The target is a DUF2294 family protein from Thermoleophilia.

Target sequence: MTRELERIQGGELLAAISNAMVRLRKEHAGKGPTEAKTYWAGDDMLIVLMGGGYTAAEETLYQEGRGDTVRHSRQAFQDVLEGRMREIIGDMTRREVVAFMSASHQSPDLALEVFVLAPTESDSPTTARDQTSPEG

Starting binder sequence: DDDKEAFELEFEKNGLFFRIKLLKAKKKTLKVLAGDDGDDDEAKKKVKKKILKAAKALFKVIADFFKEQGDEDAVKFVEKAFDKFKKELEKQ

Folding the sequences together gives this model.
């Protein structure tokens, strides 16, 4: 089990997170983004970029100047789903989420979900960027 | 006493809506980070440093987004928003 989690941390981990986030939104909001990709930013941040997220109804509301209604609705869903999203991130990374950030843009239709993770207990300085020394 | 409420910062600029929500670190996480003495203040500093580093990277991405569009006013706005976030984070 632990070895599988370590194997998931690479590109497979990121893809699994993207798929989980898309599935979660689709199951609860009825429609999910058509594209999603997850990235590490440094050691402590995961970024989930999603596109094609607006439904036809949301597009109409934006076109009619009612974008605030869409934003409020998405904030409400974000609040309901954030706990589950943090649970997914926590389970897959084995780290606690300590900050959540989001950004959205109308054209192109893009959304970011950002999860800042607590440092690990040791937070070893021997990550790939600095050095690699085997430690016992 | 101790756990501060979640802090939230929002802004909208040129069709970009941005929101940061700071979550309270759990006591178990703080104890792990504090080490043998269990000093919560040092653990909170470690968490704040990581949040600040991550937020700095994200705000840079947003600023670069506007810079690629040649929108210097939006770049300055994003930098000002980051300064506001940094000040609020230090209050936590």
């Amino acid at each position: 089990m632990t070895r599988e989690l370590e194997r998931i941390q690479g590109g497979e981990l990121l893809a699994a997170i993207s798929n989980a986030m898309v599935r979660l939104r689709k199951e609860h909001a009825g429609k999910g983004p058509t594209e999603a990709k997850t990235y590490w930013a440094g050691d402590d941040m995961l970024i989930v970029l999603m596109g094609g997220g607006y439904t036809a109804a949301e597009e109409t509301l934006y076109q009619e100047g009612r974008g605030d209604t869409v934003r409020h609705s998405r904030q409400a869903f974000q609040d309901v789903l954030e706990g589950r999203m943090r649970e997914i991130i926590g389970d897959m990374t084995r780290r606690e989420v300590v900050a959540f950030m989001s950004a959205s843009h109308q054209s192109p239709d893009l959304a970011l979900e950002v999860f800042v993770l607590a440092p690990t207990e040791s937070d070893s300085p021997t990550t790939a960027r600095d050095q690699t020394s085997p430690e016992g | 006493d101790d756990d501060k409420e979640a802090f939230e910062l929002e802004f909208e600029k040129n069709g970009l809506f941005f929101r940061i929500k700071l979550l309270k670190a759990k006591k178990k996480t703080l104890k792990v980070l504090a080490g043998d003495d269990g000093d919560d203040d040092e653990a909170k500093k470690k968490v704040k440093k990581k949040i600040l580093k991550a937020a700095k990277a994200l705000f840079k991405v947003i600023a670069d987004f506007f810079k690629e569009q040649g929108d210097e006013d939006a770049v300055k706005f994003v930098e000002k928003a980051f300064d506001k976030f940094k000040k609020e984070l230090e209050k936590q």

Nothing here is measured in a lab: every structure is computed, and each effect is judged from the predicted interface.

Variant 1 changes the starting binder's Leu58 to Phe and ranks far higher. From helix 2, leucine rests against target Met101 alone, whereas the ring also reaches Ser102, Ala103, Leu112 and Val114. Fuller coverage of this mostly nonpolar patch of sheet probably explains the gain. This becomes the working design.

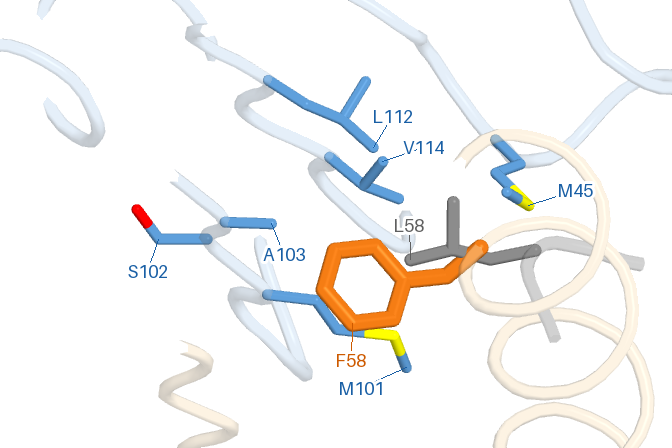
Leu58 to Phe near target Met101, Ala103, Leu112 and Val114, with the old side chain gray, the new one orange and target residues blue. Each close-up shows one of several predicted models, with close polar atoms joined by dashes; a bond that most other predictions lack is treated as absent in the text.

Variant 2 combines Phe18 to Ile with Lys28 to Glu, and predicted binding is improved. In strand 2, isoleucine only grazes target Ser102 and Ala103, where phenylalanine leaned on Ala103. In helix 1, glutamate gives up lysine's salt bridge to target Glu121. These losses do not explain the gain, and neither mutation can be credited alone. Both enter the working design.

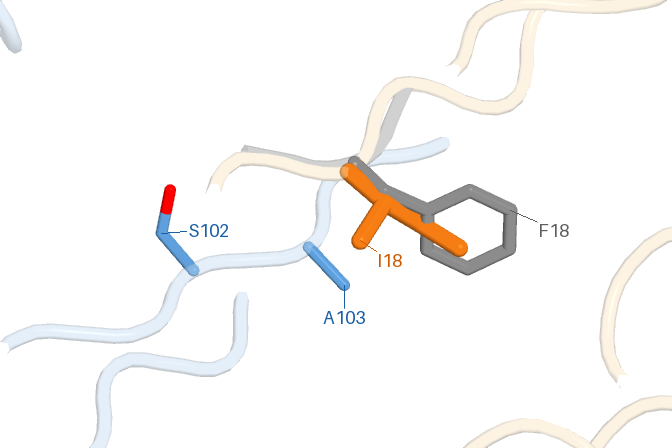
Phe18 to Ile beside target Ser102 and Ala103.

Variant 3, Phe17 to Val with Ala25 to Pro, is predicted to be advantageous. Position 17, in strand 2, keeps its backbone hydrogen bond to target Ser104, while its side-chain contact shifts from target Gln75 to Arg71. Loop position 25 hardly meets target Glu96 in either form. Elsewhere, binder Asn14 and Arg19 gain hydrogen bonds to target His105 and Gln78, respectively. Valine may suit the strand and proline may stiffen the loop, but their effects cannot be separated. Both are carried forward.

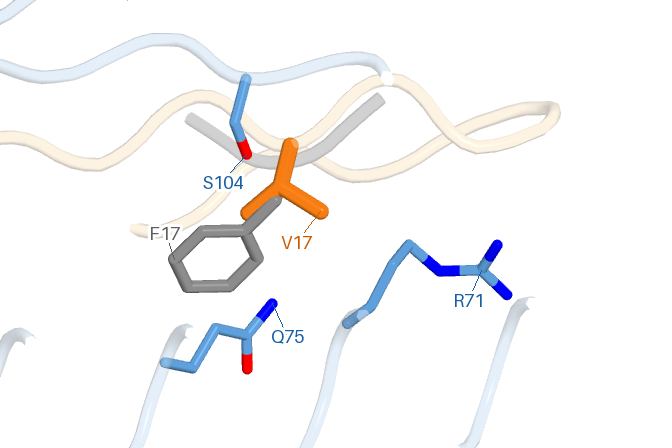
Phe17 to Val with target Arg71, Gln75 and Ser104.

Variant 4 takes Leu23 to Phe and Val32 to Leu, a pair predicted to be neutral. The ring on strand 2 trades target Val97 for Glu82, Ala99 and Phe100, and the leucine on helix 1 newly reaches target Glu121. The wider contact brings no evident benefit, so the working design stays.

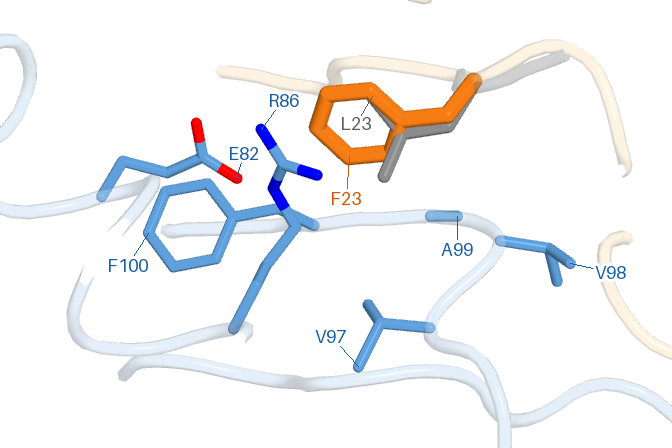
Leu23 to Phe among target Glu82, Arg86, Val98 and Phe100.

In variant 5, Asp3 to Gln leaves predicted binding essentially unchanged. The aspartate, near the binder's N-terminus, has no lasting partner, while glutamine hydrogen-bonds to target Glu96 and the Val97 backbone. Such bonds may do little more than replace bonds to water. The mutation is not kept.

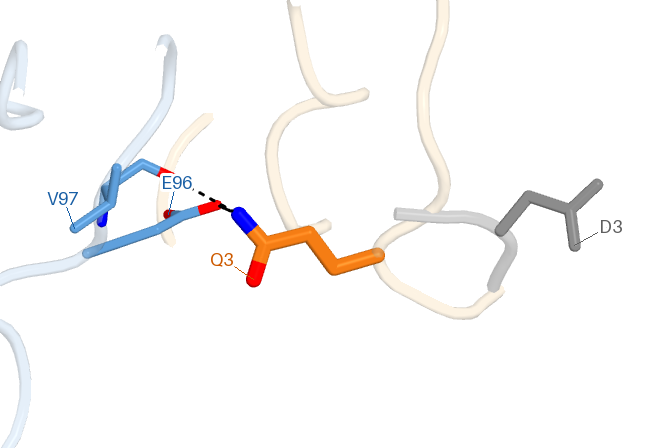
Asp3 to Gln near target Glu96 and Val97, with the old binder overlaid on the new pose.

Variant 6 pairs Asp1 to Ser with Arg19 to Lys and ranks about level with the working design. Position 1 stays off the interface. In strand 2, lysine preserves the salt bridge to target Asp79 and the backbone bond to Ser102, but drops the hydrogen bond to Gln78, which therefore seems dispensable. Neither mutation is adopted.

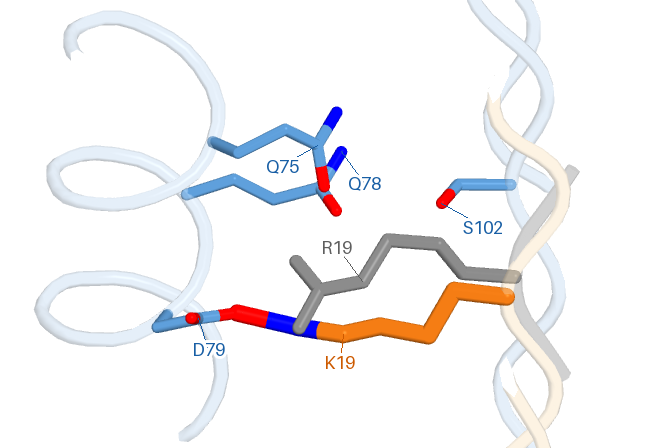
Arg19 to Lys alongside target Gln78, Asp79 and Ser102.

Variant 7, Val17 to Ala plus Val61 to Ile, is expected to reduce affinity. Alanine retains the backbone bond to target Ser104 but no longer reaches Arg71, and nearby binder Asn14 and Leu16 lose their hold on target His105. In helix 2, either residue at position 61 touches target Leu112. The contacts point toward the shortened side chain at 17, though isoleucine could contribute. Both mutations are discarded.

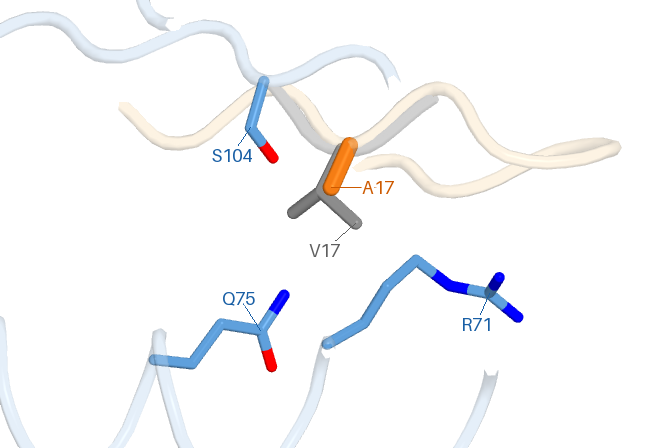
Val17 to Ala with target Arg71, Gln75 and Ser104.

Variant 8 changes Lys46 to Arg and is predicted to be tolerated, without a gain. Lysine in this helix 2 position has no consistent target contact; arginine bonds to the backbone of target Asp123 and lies against Pro125. This polar stretch toward the target's C-terminus may be too mobile to offer much grip. Lysine stays.

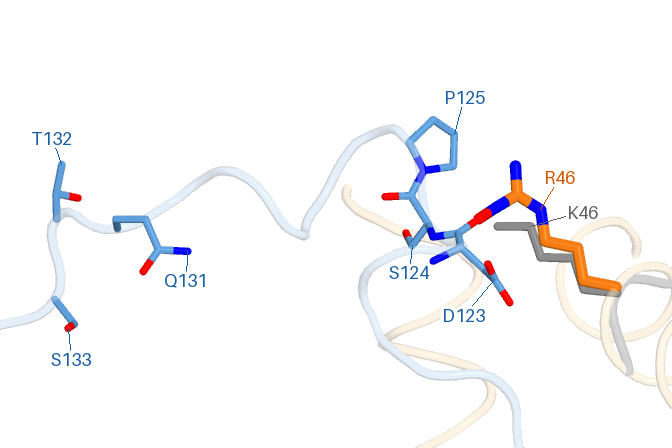
Lys46 to Arg near target Asp123, Ser124 and Pro125.

For variant 9, Asp37 to Glu with Glu42 to Phe, the ranking hardly moves. Neither loop position 37 nor helix 2 position 42 engages the target steadily, before or after, which probably explains why even a new aromatic ring adds nothing. The working design stands.

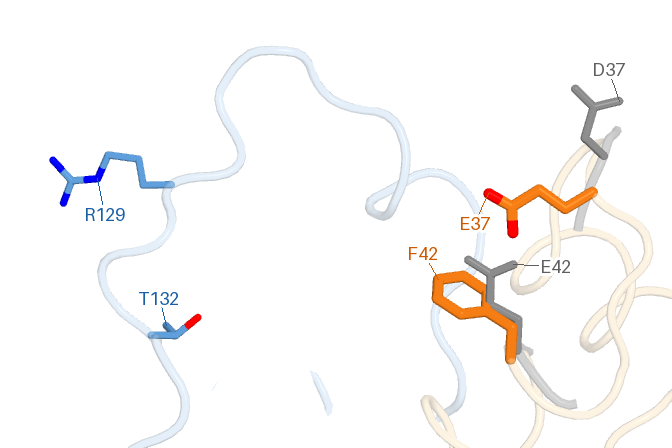
Asp37 to Glu and Glu42 to Phe, with target Arg129 and Thr132.

Variant 10, Ala74 to Gln, is predicted to be neutral. Alanine in helix 3 sits outside the interface, and the longer glutamine merely brushes target His105. Binder Arg19 gains a hydrogen bond to the target's Gln75 backbone, to no apparent effect. Alanine is retained.

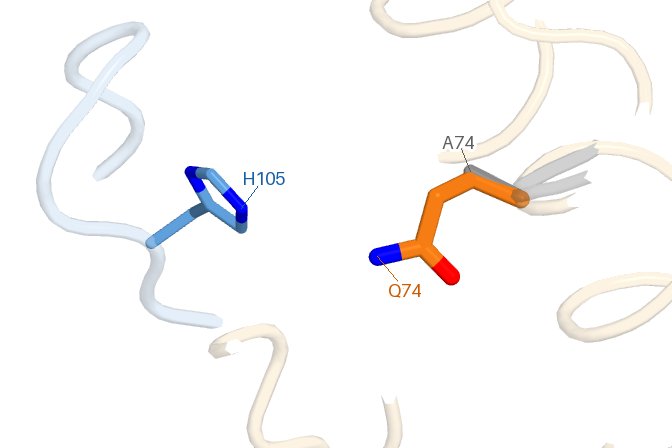
Ala74 to Gln beside target His105.

With Asp36 to Glu, variant 11 ranks about the same. This loop residue keeps its negative charge and has no stable target partner at either length, so the interface has little to respond to. The mutation is set aside.

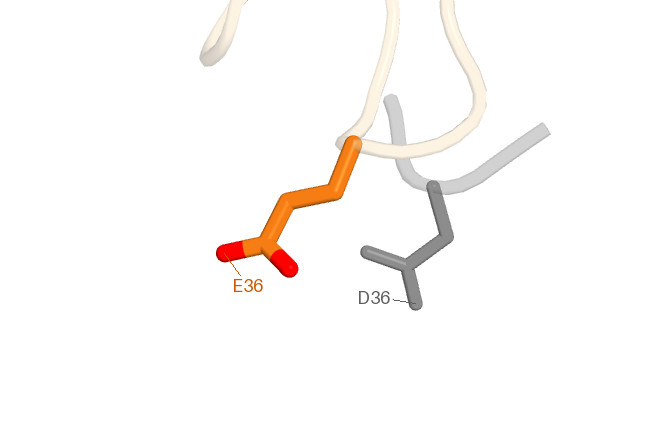
Asp36 to Glu, with no target residue near enough to draw.

Variant 12 turns Phe58 to Asn and is predicted to be deleterious. Asparagine still meets target Met101 and Val114 but loses Ser102, Ala103 and Leu112, while binder Ala57 comes away from target Met45. A small polar amide probably covers this greasy patch poorly and is costly to remove from water. New contacts from binder Phe66 to target Pro108 and Leu110 do not compensate. Phenylalanine stays.

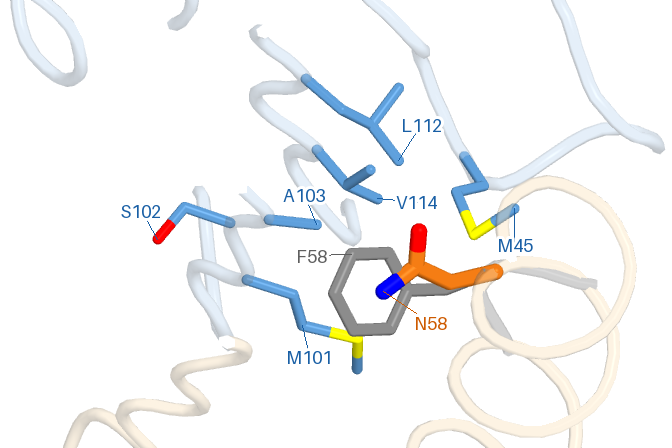
Phe58 to Asn among target Met45, Met101, Ala103, Leu112 and Val114.

Variant 13 makes Leu23 to Phe alone, and predicted binding is about unchanged. The ring again exchanges target Val97 for Glu82, Ala99 and Phe100, keeping the Arg86 contact and the backbone bond to Val98. Binder Lys21 stops resting against target Glu82, so the ring may mostly redistribute packing. The working design keeps leucine.

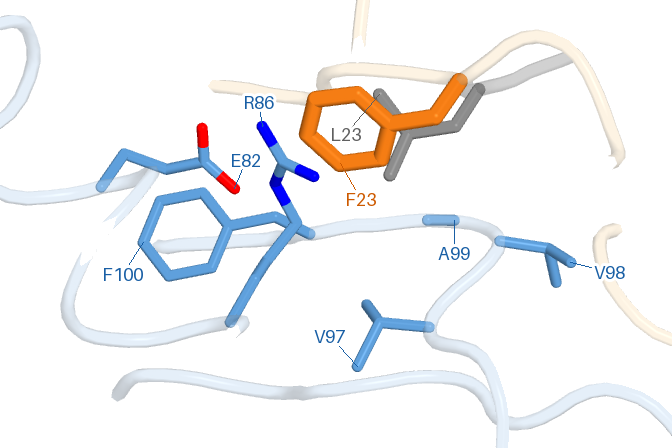
Leu23 to Phe with target Glu82, Arg86 and Val97 through Phe100.

Lys53 to Tyr, in variant 14, is expected neither to enhance nor to reduce affinity. Although helix 2 lies along the target, neither side chain at this position makes a persistent contact. Binder Arg19 picks up contacts with target Gln75 without evident benefit. Tyrosine is not carried forward.

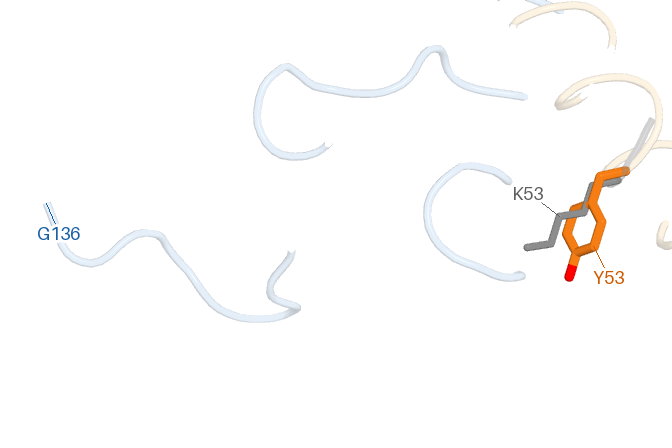
Lys53 to Tyr with target Gly136.

Variant 15 combines Leu22 to Ser with Leu23 to Pro and is predicted to be damaging. Both lie in strand 2. Proline lacks an amide hydrogen, and position 23 loses its backbone bond to target Val98 along with its close fit against Arg86, Val97 and Val98. Serine adds a hydrogen bond to the target's Val98 backbone, where Leu22 had only a glancing contact. Disrupted strand pairing is the likely cause, although the two mutations are not separated. Neither is kept.

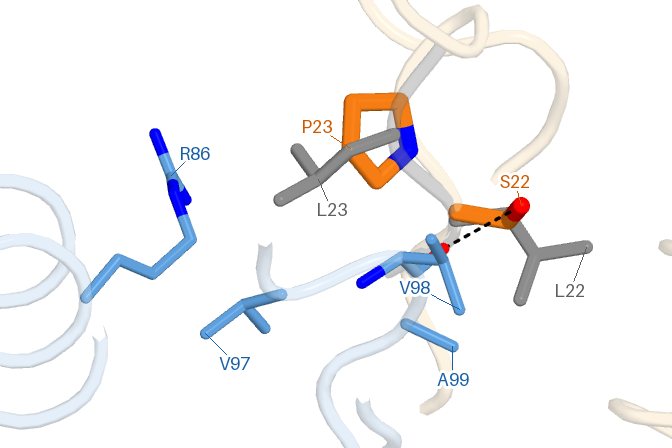
Leu22 to Ser and Leu23 to Pro near target Arg86, Val97, Val98 and Ala99.

Variant 16, Val17 to Arg, ranks on a par with the working design. Arginine leaves target Arg71 to lie along Gln75 and form a salt bridge with Asp79, while the backbone bond to Ser104 holds. The new interactions plausibly offset the lost one. Valine remains.

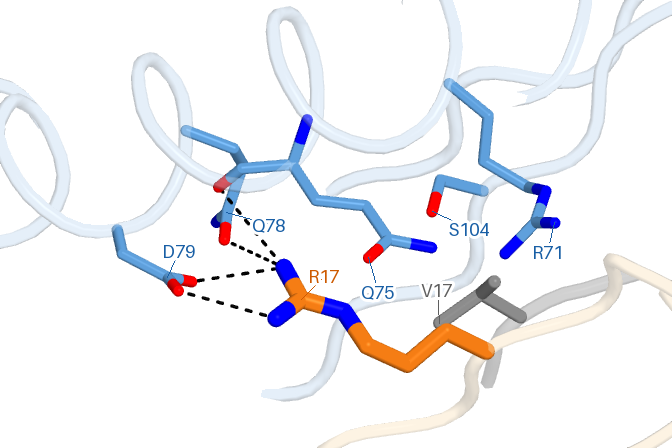
Val17 to Arg among target Arg71, Gln75, Asp79 and Ser104.

The best design overall is variant 3, carrying Phe17 to Val, Phe18 to Ile, Ala25 to Pro, Lys28 to Glu and Leu58 to Phe. It ranks far higher than the start, and its interface is predicted with confidence.

Final binder sequence: DDDKEAFELEFEKNGLVIRIKLLKPKKETLKVLAGDDGDDDEAKKKVKKKILKAAKAFFKVIADFFKEQGDEDAVKFVEKAFDKFKKELEKQ

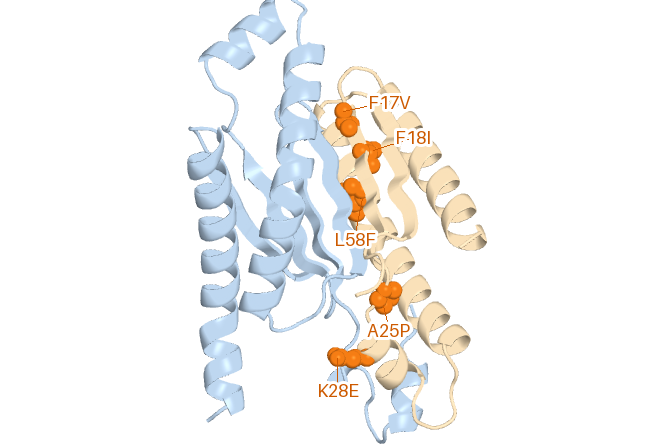
The whole final complex, with the target pale blue, the binder pale orange and side chains that differ from the start as orange spheres.

The predictions favor a binder that pairs a strand with the target's sheet and covers the adjoining nonpolar surface with a helix. The clearest preference is for a large hydrophobic ring at binder position 58, over target Met101, Ala103, Leu112 and Val114. Binder Ala54, Val61, Ile62 and Phe65 extend that nonpolar face.

Binder positions 17, 19, 21 and 23 supply backbone bonds to target Ser104, Ser102, Phe100 and Val98. Position 17 accepts valine or arginine, and 23 accepts leucine or phenylalanine. Positive side chains at 19 and 21 complement target Asp79 and Glu82. The predictions argue against a small polar residue at 58 and, less certainly because they come with other mutations, against proline at 23 and alanine at 17. Extra contacts around the rim bring no clear gain in predicted affinity.